# Fitting a nanobody to a response regulator receiver protein

This site on a response regulator receiver protein from Cyanophyceae poses a mixed chemical problem. Its helical surface sets acidic side chains right beside leucines and a phenylalanine, so a binder has to cover nonpolar groups without stranding charged ones away from water. The binder here is a nanobody (VHH). All structures and changes in binding described below are computed from modelled interfaces, and none is measured.

Target sequence: MEILVIDYDEYSLLLIDDFLTLNNFQVLTANNARTGLQIAREQQPDLIICELNLPRLSGYEVLRILRSEPSTAGIPFWFLSFEADMATRRRALQQGADGYFTKPINLNELLSAIRDRF

Starting nanobody: QVQLVESGGALVQPGGSLRLSCAASGFTSGIPLMRWYRQAPGKEREWVAGILLVFDFTSYEDSVKGRFTISRDDARNTVYLQMNSLKPEDTAVYYCAARERPAGSPGSVYDYWGQGTQVTVSS

Folding the sequences together gives this model.
């Protein structure tokens, strides 16, 4: 199972990479939205985990672009962000995200969600 | 020079126990992640267990949960795999792997593998 993680914050990106790798997932990483979109198109990952608050091109824009392209529109897409308020969470799901998780990451919760969905 | 050395593999009877060691040396940067894999003859190498060292977080493949336990000795740069209630299907060469993230370029990773240690479970 191949998971793309998109996050501009190096600490978060590397932690999630190591954690998912620990659990025997194949991990692709991108530290910006443009690279993340390129990898999604080329590699067709089974899941995308994306930071909501990306500089320049936000996580909402990443979601919108992926949903607009037939080859990537069906890829499960989860947000992972420090934004914990319910309005932000609801808006993300309303815009087509398949999940929303908060930082600091609860590693057991994330793993359980992946195992429950896949 | 970076090295991983596995030890502790042996022939044991079903229901027996073994403790494998993976000793790391020569690393100049942090090792965030250490994992155990195994490979039976004619099969692909499969993941067994791992530890995320910064958080002391362990994870196990389903068929070994409750039987295998990872522990660590940071003073010796060694990770252990305690294997209890061994079954014939646990027979394999066991490998440890370590992930290093270079200090000047932590977005990069290097994965190192040991030479393996043979575990045979046979009556």
């Amino acid at each position: 199972m191949e998971i793309l993680v998109i996050d501009y914050d190096e600490y978060s990106l590397l932690l999630i990479d190591d954690f998912l790798t620990l659990n025997n997932f194949q991990v692709l990483t991108a530290n910006n939205a443009r690279t993340g979109l390129q990898i999604a198109r080329e590699q067709q990952p089974d899941l995308i985990i994306c930071e909501l608050n990306l500089p320049r091109l936000s996580g909402y824009e990443v979601l919108r672009i992926l949903r607009s392209e037939p080859s990537t529109a069906g890829i499960p897409f989860w947000f992972l962000s420090f934004e914990a308020d319910m309005a932000t969470r609801r808006r993300a799901l309303q815009q087509g995200a398949d999940g929303y998780f908060t930082k600091p990451i609860n590693l057991n919760e994330l793993l359980s969600a992946i195992r429950d969905r896949f | 020079q970076v090295q991983l050395v596995e030890s502790g593999g042996a022939l044991v009877q079903p229901g027996g126990s073994l403790r494998l060691s993976c000793a790391a040396s020569g690393f100049t940067s942090g090792i965030p992640l250490m994992r155990w894999y195994r490979q039976a003859p004619g099969k692909e190498r499969e993941w067994v267990a791992g530890i995320l060292l910064v958080f002391d977080f362990t994870s196990y493949e389903d068929s070994v949960k409750g039987r295998f336990t990872i522990s660590r000795d940071d003073a010796r740069n060694t990770v252990y795999l305690q294997m209890n209630s061994l079954k014939p299907e646990d027979t394999a060469v066991y490998y440890c792997a370590a992930r290093e993230r270079p200090a000047g370029s932590p977005g990069s990773v290097y994965d190192y593998w040991g030479q393996g240690t043979q575990v045979t479970v046979s009556s």

Numbering runs sequentially along each chain, without an antibody scheme.

In the starting model, the binder's CDR1 places Pro32 against target Asp18, and Leu33 against target Thr21 and Leu22. In CDR2, Leu52, Phe55 and Phe57 together cover target Leu15, Asp18, Phe19 and Leu107, while Ser59 meets target Leu22 and Asn23. From CDR3, Arg99 and Arg101 form salt bridges with target Asp17 and Asp18. Each candidate is made from the best design so far and compared with it.

## 1. Ser59Gly

Computed against the starting design, Ser59Gly is about flat for binding. The CDR2 serine rests on target Leu22 and hydrogen bonds to target Asn23, whereas glycine only grazes them. That hydrogen bond therefore seems to contribute little, perhaps because water can replace it. The substitution is not carried forward.

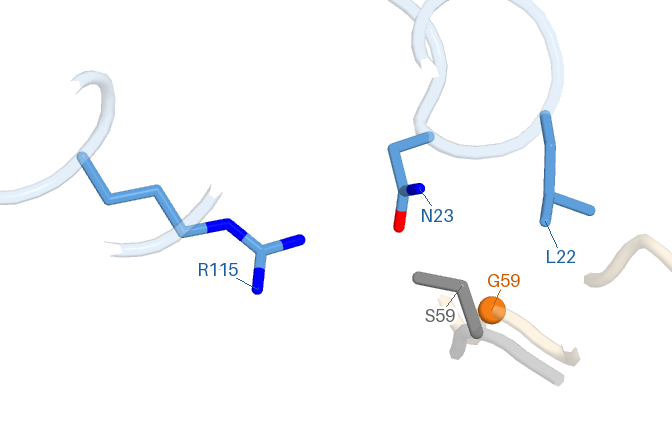
Ser59Gly, with the old side chain in gray, the new one in orange, and target Leu22, Asn23 and Arg115 in blue. Only one of the repeated predictions is pictured each time, with dashes for its possible hydrogen bonds; only those that persist from model to model count as bonds in the text.

## 2. Leu52Ile and Gly107Asp

Think of Leu52Ile with Gly107Asp as a large downgrade to predicted binding. Leu52 in CDR2 lies against target Asp18 and Phe19, and Gly107 in CDR3 skims target Glu10 and Leu14. The variant cannot be placed reliably on the target. Isoleucine's branching may spoil the fit, or the new aspartate may be repelled by the acidic surface, but the effects cannot be separated. Both substitutions are dropped.

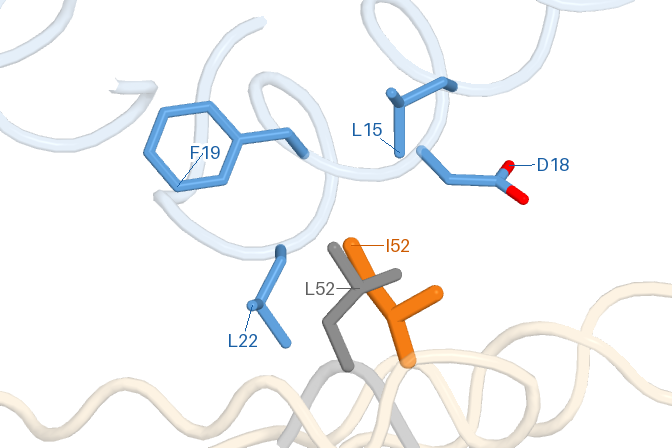
Leu52Ile beside target Leu15, Asp18, Phe19 and Leu22.

## 3. Val54Tyr

Due to Val54Tyr, the modelled interaction is reinforced. Valine at this CDR2 position makes no consistent contact, while tyrosine just reaches target Asp18. A longer side chain ending in a hydroxyl plausibly suits an acidic neighbor, though so light a touch does not fully explain the gain. This candidate becomes the best design so far.

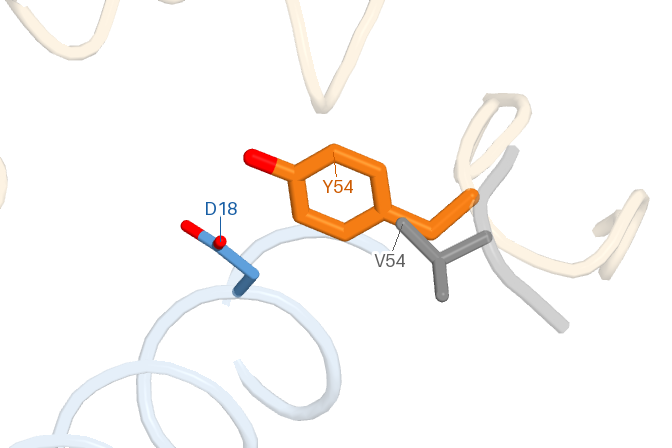
Val54Tyr shown with target Asp18.

## 4. Leu33Thr

With Leu33Thr, the nanobody is predicted to rank far below the best design so far as a binder. Leu33 in CDR1 covers target Thr21 and Leu22, and with threonine no dependable complex emerges. The shorter, more polar side chain probably cannot supply the same hydrophobic cover. Leucine stays.

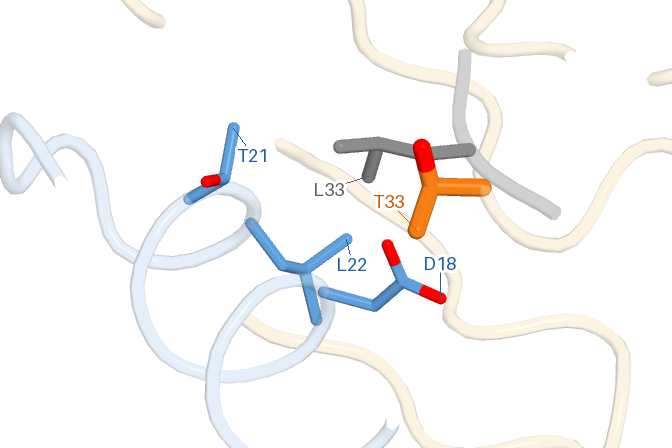
Leu33Thr near target Asp18, Thr21 and Leu22.

## 5. Ser59Phe

The Ser59Phe variant is expected to leave this binder much less able to bind the target. Serine fits against target Leu22 and Asn23, hydrogen bonding to the latter, but the variant has no convincing bound arrangement. Since glycine is tolerated here, the ring's bulk is a likelier cause than the missing hydroxyl. Serine is retained.

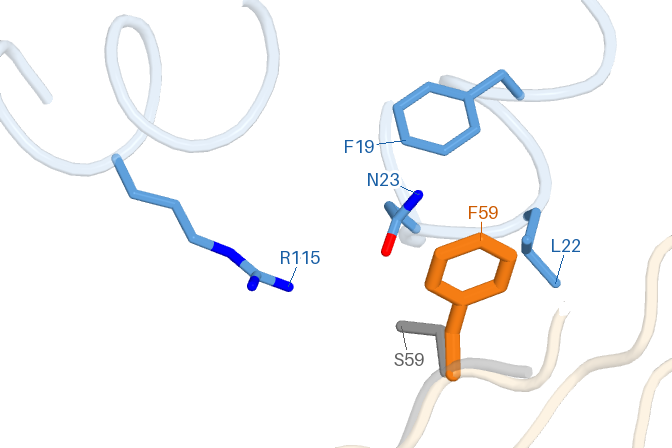
Ser59Phe laid onto the earlier design's pose, with target Phe19, Leu22, Asn23 and Arg115.

## 6. Phe57Tyr and Gly107Arg

Once Phe57Tyr and Gly107Arg are made, the predicted interaction is preserved, roughly as in the best design so far. Tyrosine keeps the CDR2 ring's contact with target Phe19, extends to target Leu22 and Asn108, and hydrogen bonds to that asparagine. The CDR3 arginine leans on target Leu14, which glycine only brushes.

Elsewhere, binder Trp47 gains a hydrogen bond to the backbone of target Leu22, and binder Tyr54 packs against and hydrogen bonds to target Asp18. The added contacts bring no clear benefit, possibly because removing water from polar groups offsets them. Neither substitution is kept.

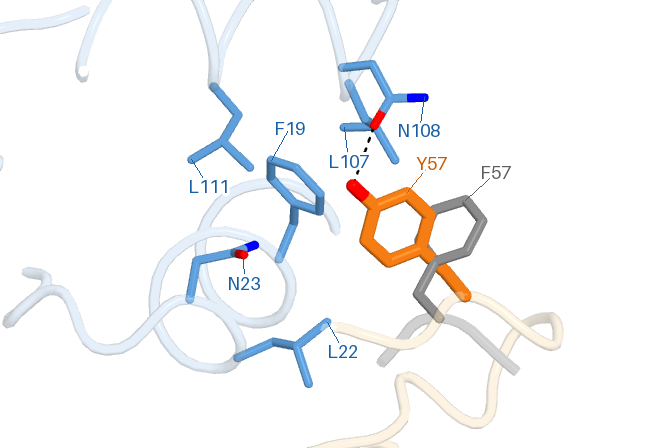
Phe57Tyr among target Phe19, Leu22, Asn23, Leu107, Asn108 and Leu111.

## 7. Phe57Arg and Ser59Thr

Computed against the best design so far, Phe57Arg with Ser59Thr is strongly negative for binding. Arginine still meets target Phe19 and adds a hydrogen bond to target Asn108, threonine retains serine's contacts, and binder Pro106 picks up target Glu10. These contacts do not explain the loss. A charge beside a hydrophobic ring may be costly, as may crowding at binder position 59. The pair is discarded.

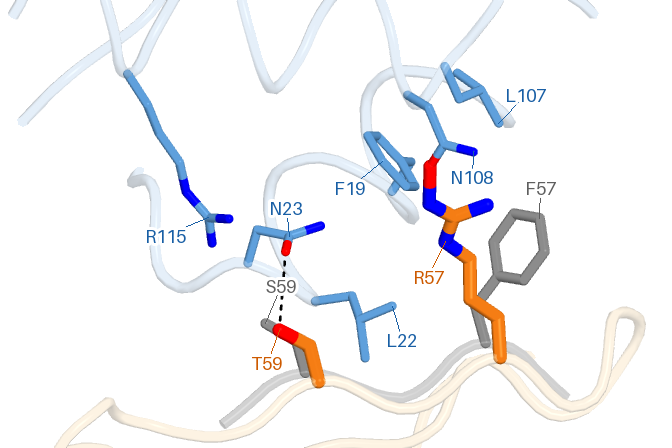
Phe57Arg and Ser59Thr with target Phe19, Leu22, Asn23, Leu107, Asn108 and Arg115.

## 8. Arg99Tyr

Think of Arg99Tyr as a severe downgrade to modelled binding. Arg99 in CDR3 forms salt bridges with target Asp17 and Asp18 and lies along target Thr21. The tyrosine variant yields no trustworthy placement, probably because a neutral ring cannot balance the adjacent carboxylates. Arginine remains.

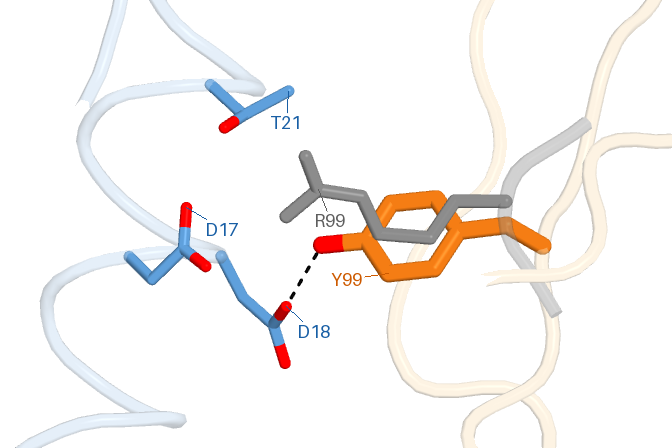
Arg99Tyr beside target Asp17, Asp18 and Thr21.

## 9. Ser59Thr

Due to Ser59Thr alone, the predicted interaction is undermined. Threonine keeps the packing against target Leu22 and Asn23 and the hydrogen bond to the latter. Binder Leu33 and Phe57 even gain contact with target Asp18 and Leu22, respectively.

The contacts offer no explanation, but the series suggests limited room: glycine is tolerated, threonine costs something and phenylalanine costs much more. The loss is also smaller than in candidate 7, implying that Phe57Arg adds harm there. Serine stays.

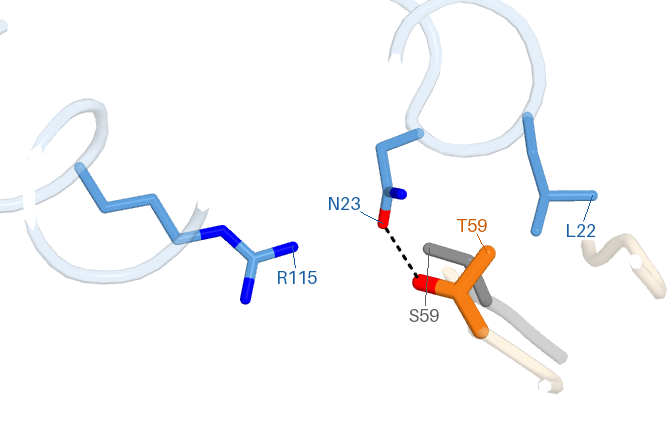
Ser59Thr near target Leu22, Asn23 and Arg115.

## 10. Pro32Ser

With Pro32Ser, the nanobody is expected to rank below the best design so far as a binder. Proline's packing against target Asp18 becomes a hydrogen bond. Neighboring binder Leu33 loses target Leu22 and gains Asp18, while binder Phe57 and Pro106 reach target Asn108 and Leu14, respectively. Proline's rigid ring may hold CDR1 so that Leu33 faces its hydrophobic partner. The substitution is set aside.

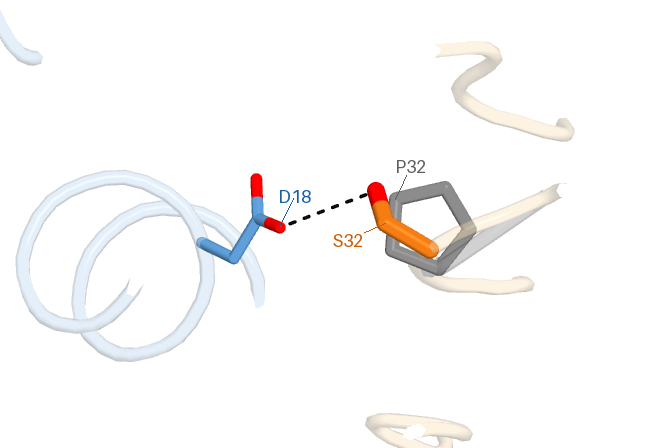
Pro32Ser shown with target Asp18.

## 11. Phe55Leu

The Phe55Leu variant is predicted to leave this binder better able to bind the target. Phenylalanine in CDR2 presses on target Leu15, whereas leucine only skims target Leu15 and Leu107. Binder Tyr54, however, now rests on target Leu15 and hydrogen bonds to Asp18, and the binder's framework Trp47 meets target Asn23. The smaller side chain may help by giving the neighboring tyrosine room to settle. Phe55Leu joins Val54Tyr in the best design so far.

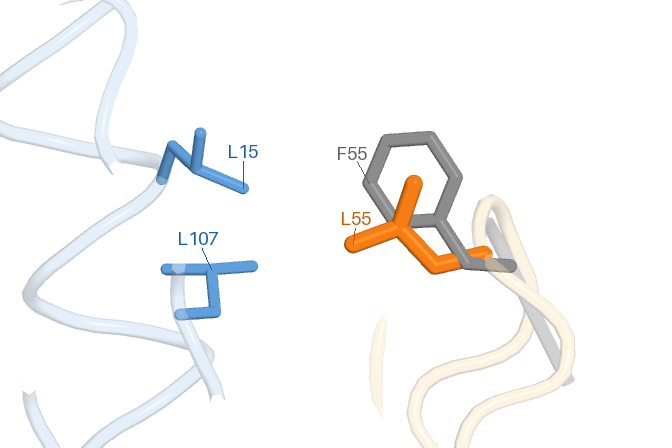
Phe55Leu beside target Leu15 and Leu107.

## 12. Tyr54Arg

Once Tyr54Arg is made, the modelled interaction is undermined. Tyrosine lies against target Leu15 and Asp18 and hydrogen bonds to the aspartate. Arginine merely brushes target Leu15 and forms no salt bridge. Positive charge near an acid is apparently no substitute for a well-placed ring and hydroxyl, so tyrosine is retained.

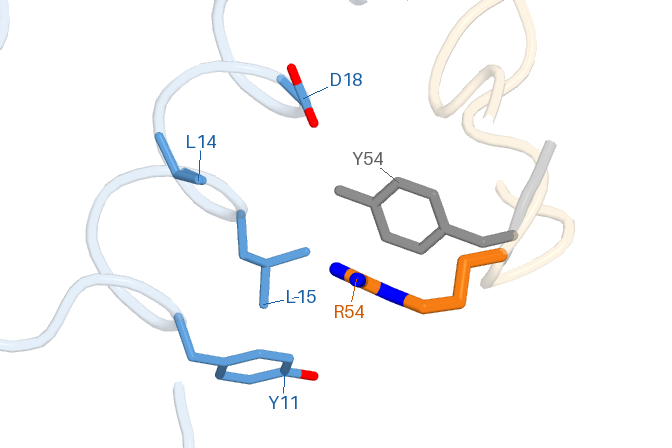
Tyr54Arg with target Tyr11, Leu14, Leu15 and Asp18.

## 13. Arg99Lys

Computed against the best design so far, Arg99Lys is sharply negative for binding. Lysine reproduces the salt bridges with target Asp17 and Asp18, along with the packing and hydrogen bond at target Thr21, so the contacts do not account for the drop. Arginine's broad, flat guanidinium may span these partners with better geometry than lysine's compact ammonium. Arg99 is kept.

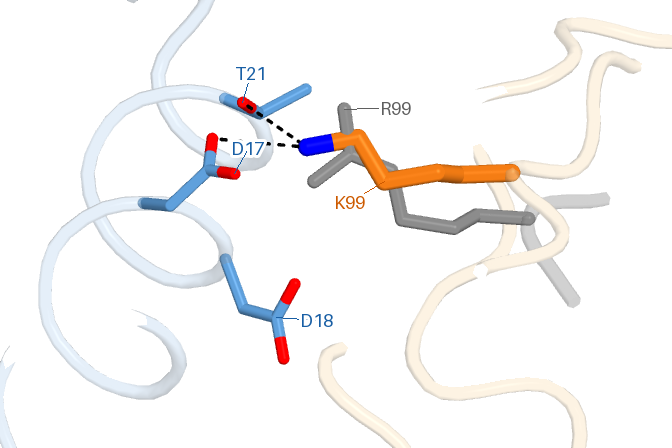
Arg99Lys near target Asp17, Asp18 and Thr21.

## 14. Phe57Leu and Gly107Thr

Think of Phe57Leu with Gly107Thr as an upgrade to predicted binding. Leucine holds on to target Phe19 but gives up phenylalanine's contacts with target Leu22 and Asn108. In CDR3, faint contacts with target Glu10 and Leu14 give way to similarly faint ones with Leu13, Thr29 and Asn31. Binder Tyr54 shifts from target Leu15 to Leu14, and binder Trp47 loses target Asn23.

These changes do not clearly explain the gain, and neither substitution can be credited alone. Both are carried forward.

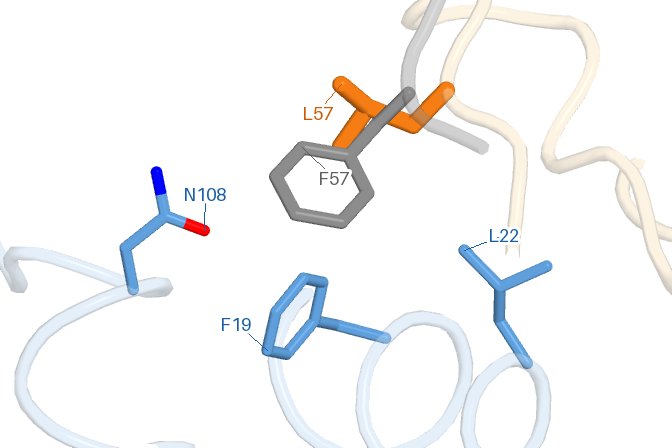
Phe57Leu beside target Phe19, Leu22 and Asn108.

## 15. Arg101Lys

With Arg101Lys, the nanobody is predicted to rank below the best design so far as a binder. Arg101 in CDR3 lies on target Leu14 and pairs with target Asp17 and Asp18. Lysine keeps Leu14 and Asp18 but loses Asp17, suggesting that its smaller charged tip cannot span the acids. Binder Pro32 also loses target Asp18, and binder Tyr54 moves from target Leu14 back to Leu15. Arginine stays.

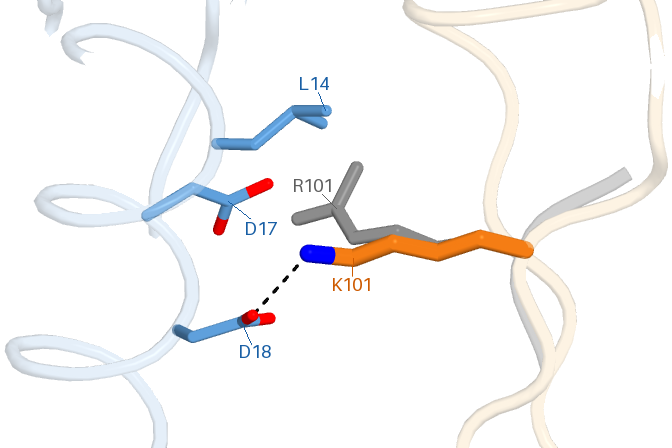
Arg101Lys with target Leu14, Asp17 and Asp18.

## The resulting design

The best design overall is candidate 14, carrying Val54Tyr, Phe55Leu, Phe57Leu and Gly107Thr. Its interface is modelled with confidence, and it is predicted to bind far better than the starting nanobody.

Final sequence: QVQLVESGGALVQPGGSLRLSCAASGFTSGIPLMRWYRQAPGKEREWVAGILLYLDLTSYEDSVKGRFTISRDDARNTVYLQMNSLKPEDTAVYYCAARERPAGSPTSVYDYWGQGTQVTVSS

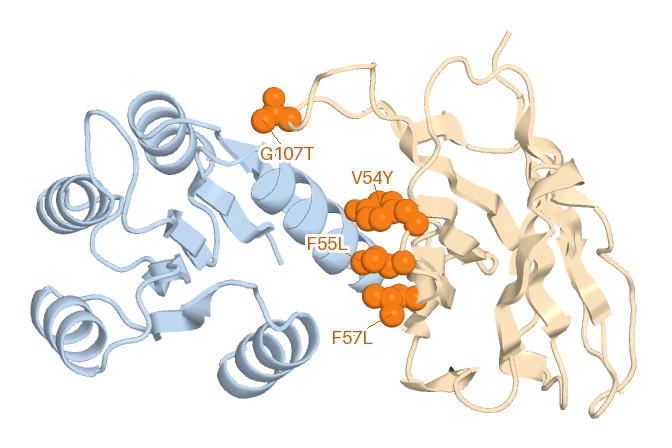
The whole final complex, with the target in pale blue, the binder in pale orange and the side chains that differ from the start as orange spheres.

## What this target wants from a binder

The predictions favor arginine at binder positions 99 and 101, facing target Asp17 and Asp18. Charge alone seems insufficient, since lysine falls short at both, especially at 99. Around them, the models prefer binder Pro32 against target Asp18, Leu33 over target Thr21 and Leu22, and Tyr54 offering both packing and a hydrogen bond to target Asp18.

Elsewhere in CDR2, modest size is favored: leucine over phenylalanine at 55, and serine or glycine at 59. Binder Leu57, against target Phe19, is supported only together with Thr107. Binder Leu52 is worth keeping, although its only replacement comes paired with another substitution.

The predictions argue against bulk or branching at binder position 59, small polar residues at 32 and 33, and arginine at 54 and probably 57. They also discourage adding hydrogen bonds for their own sake, since the size and shape of a side chain appear to matter more here than how many partners it touches.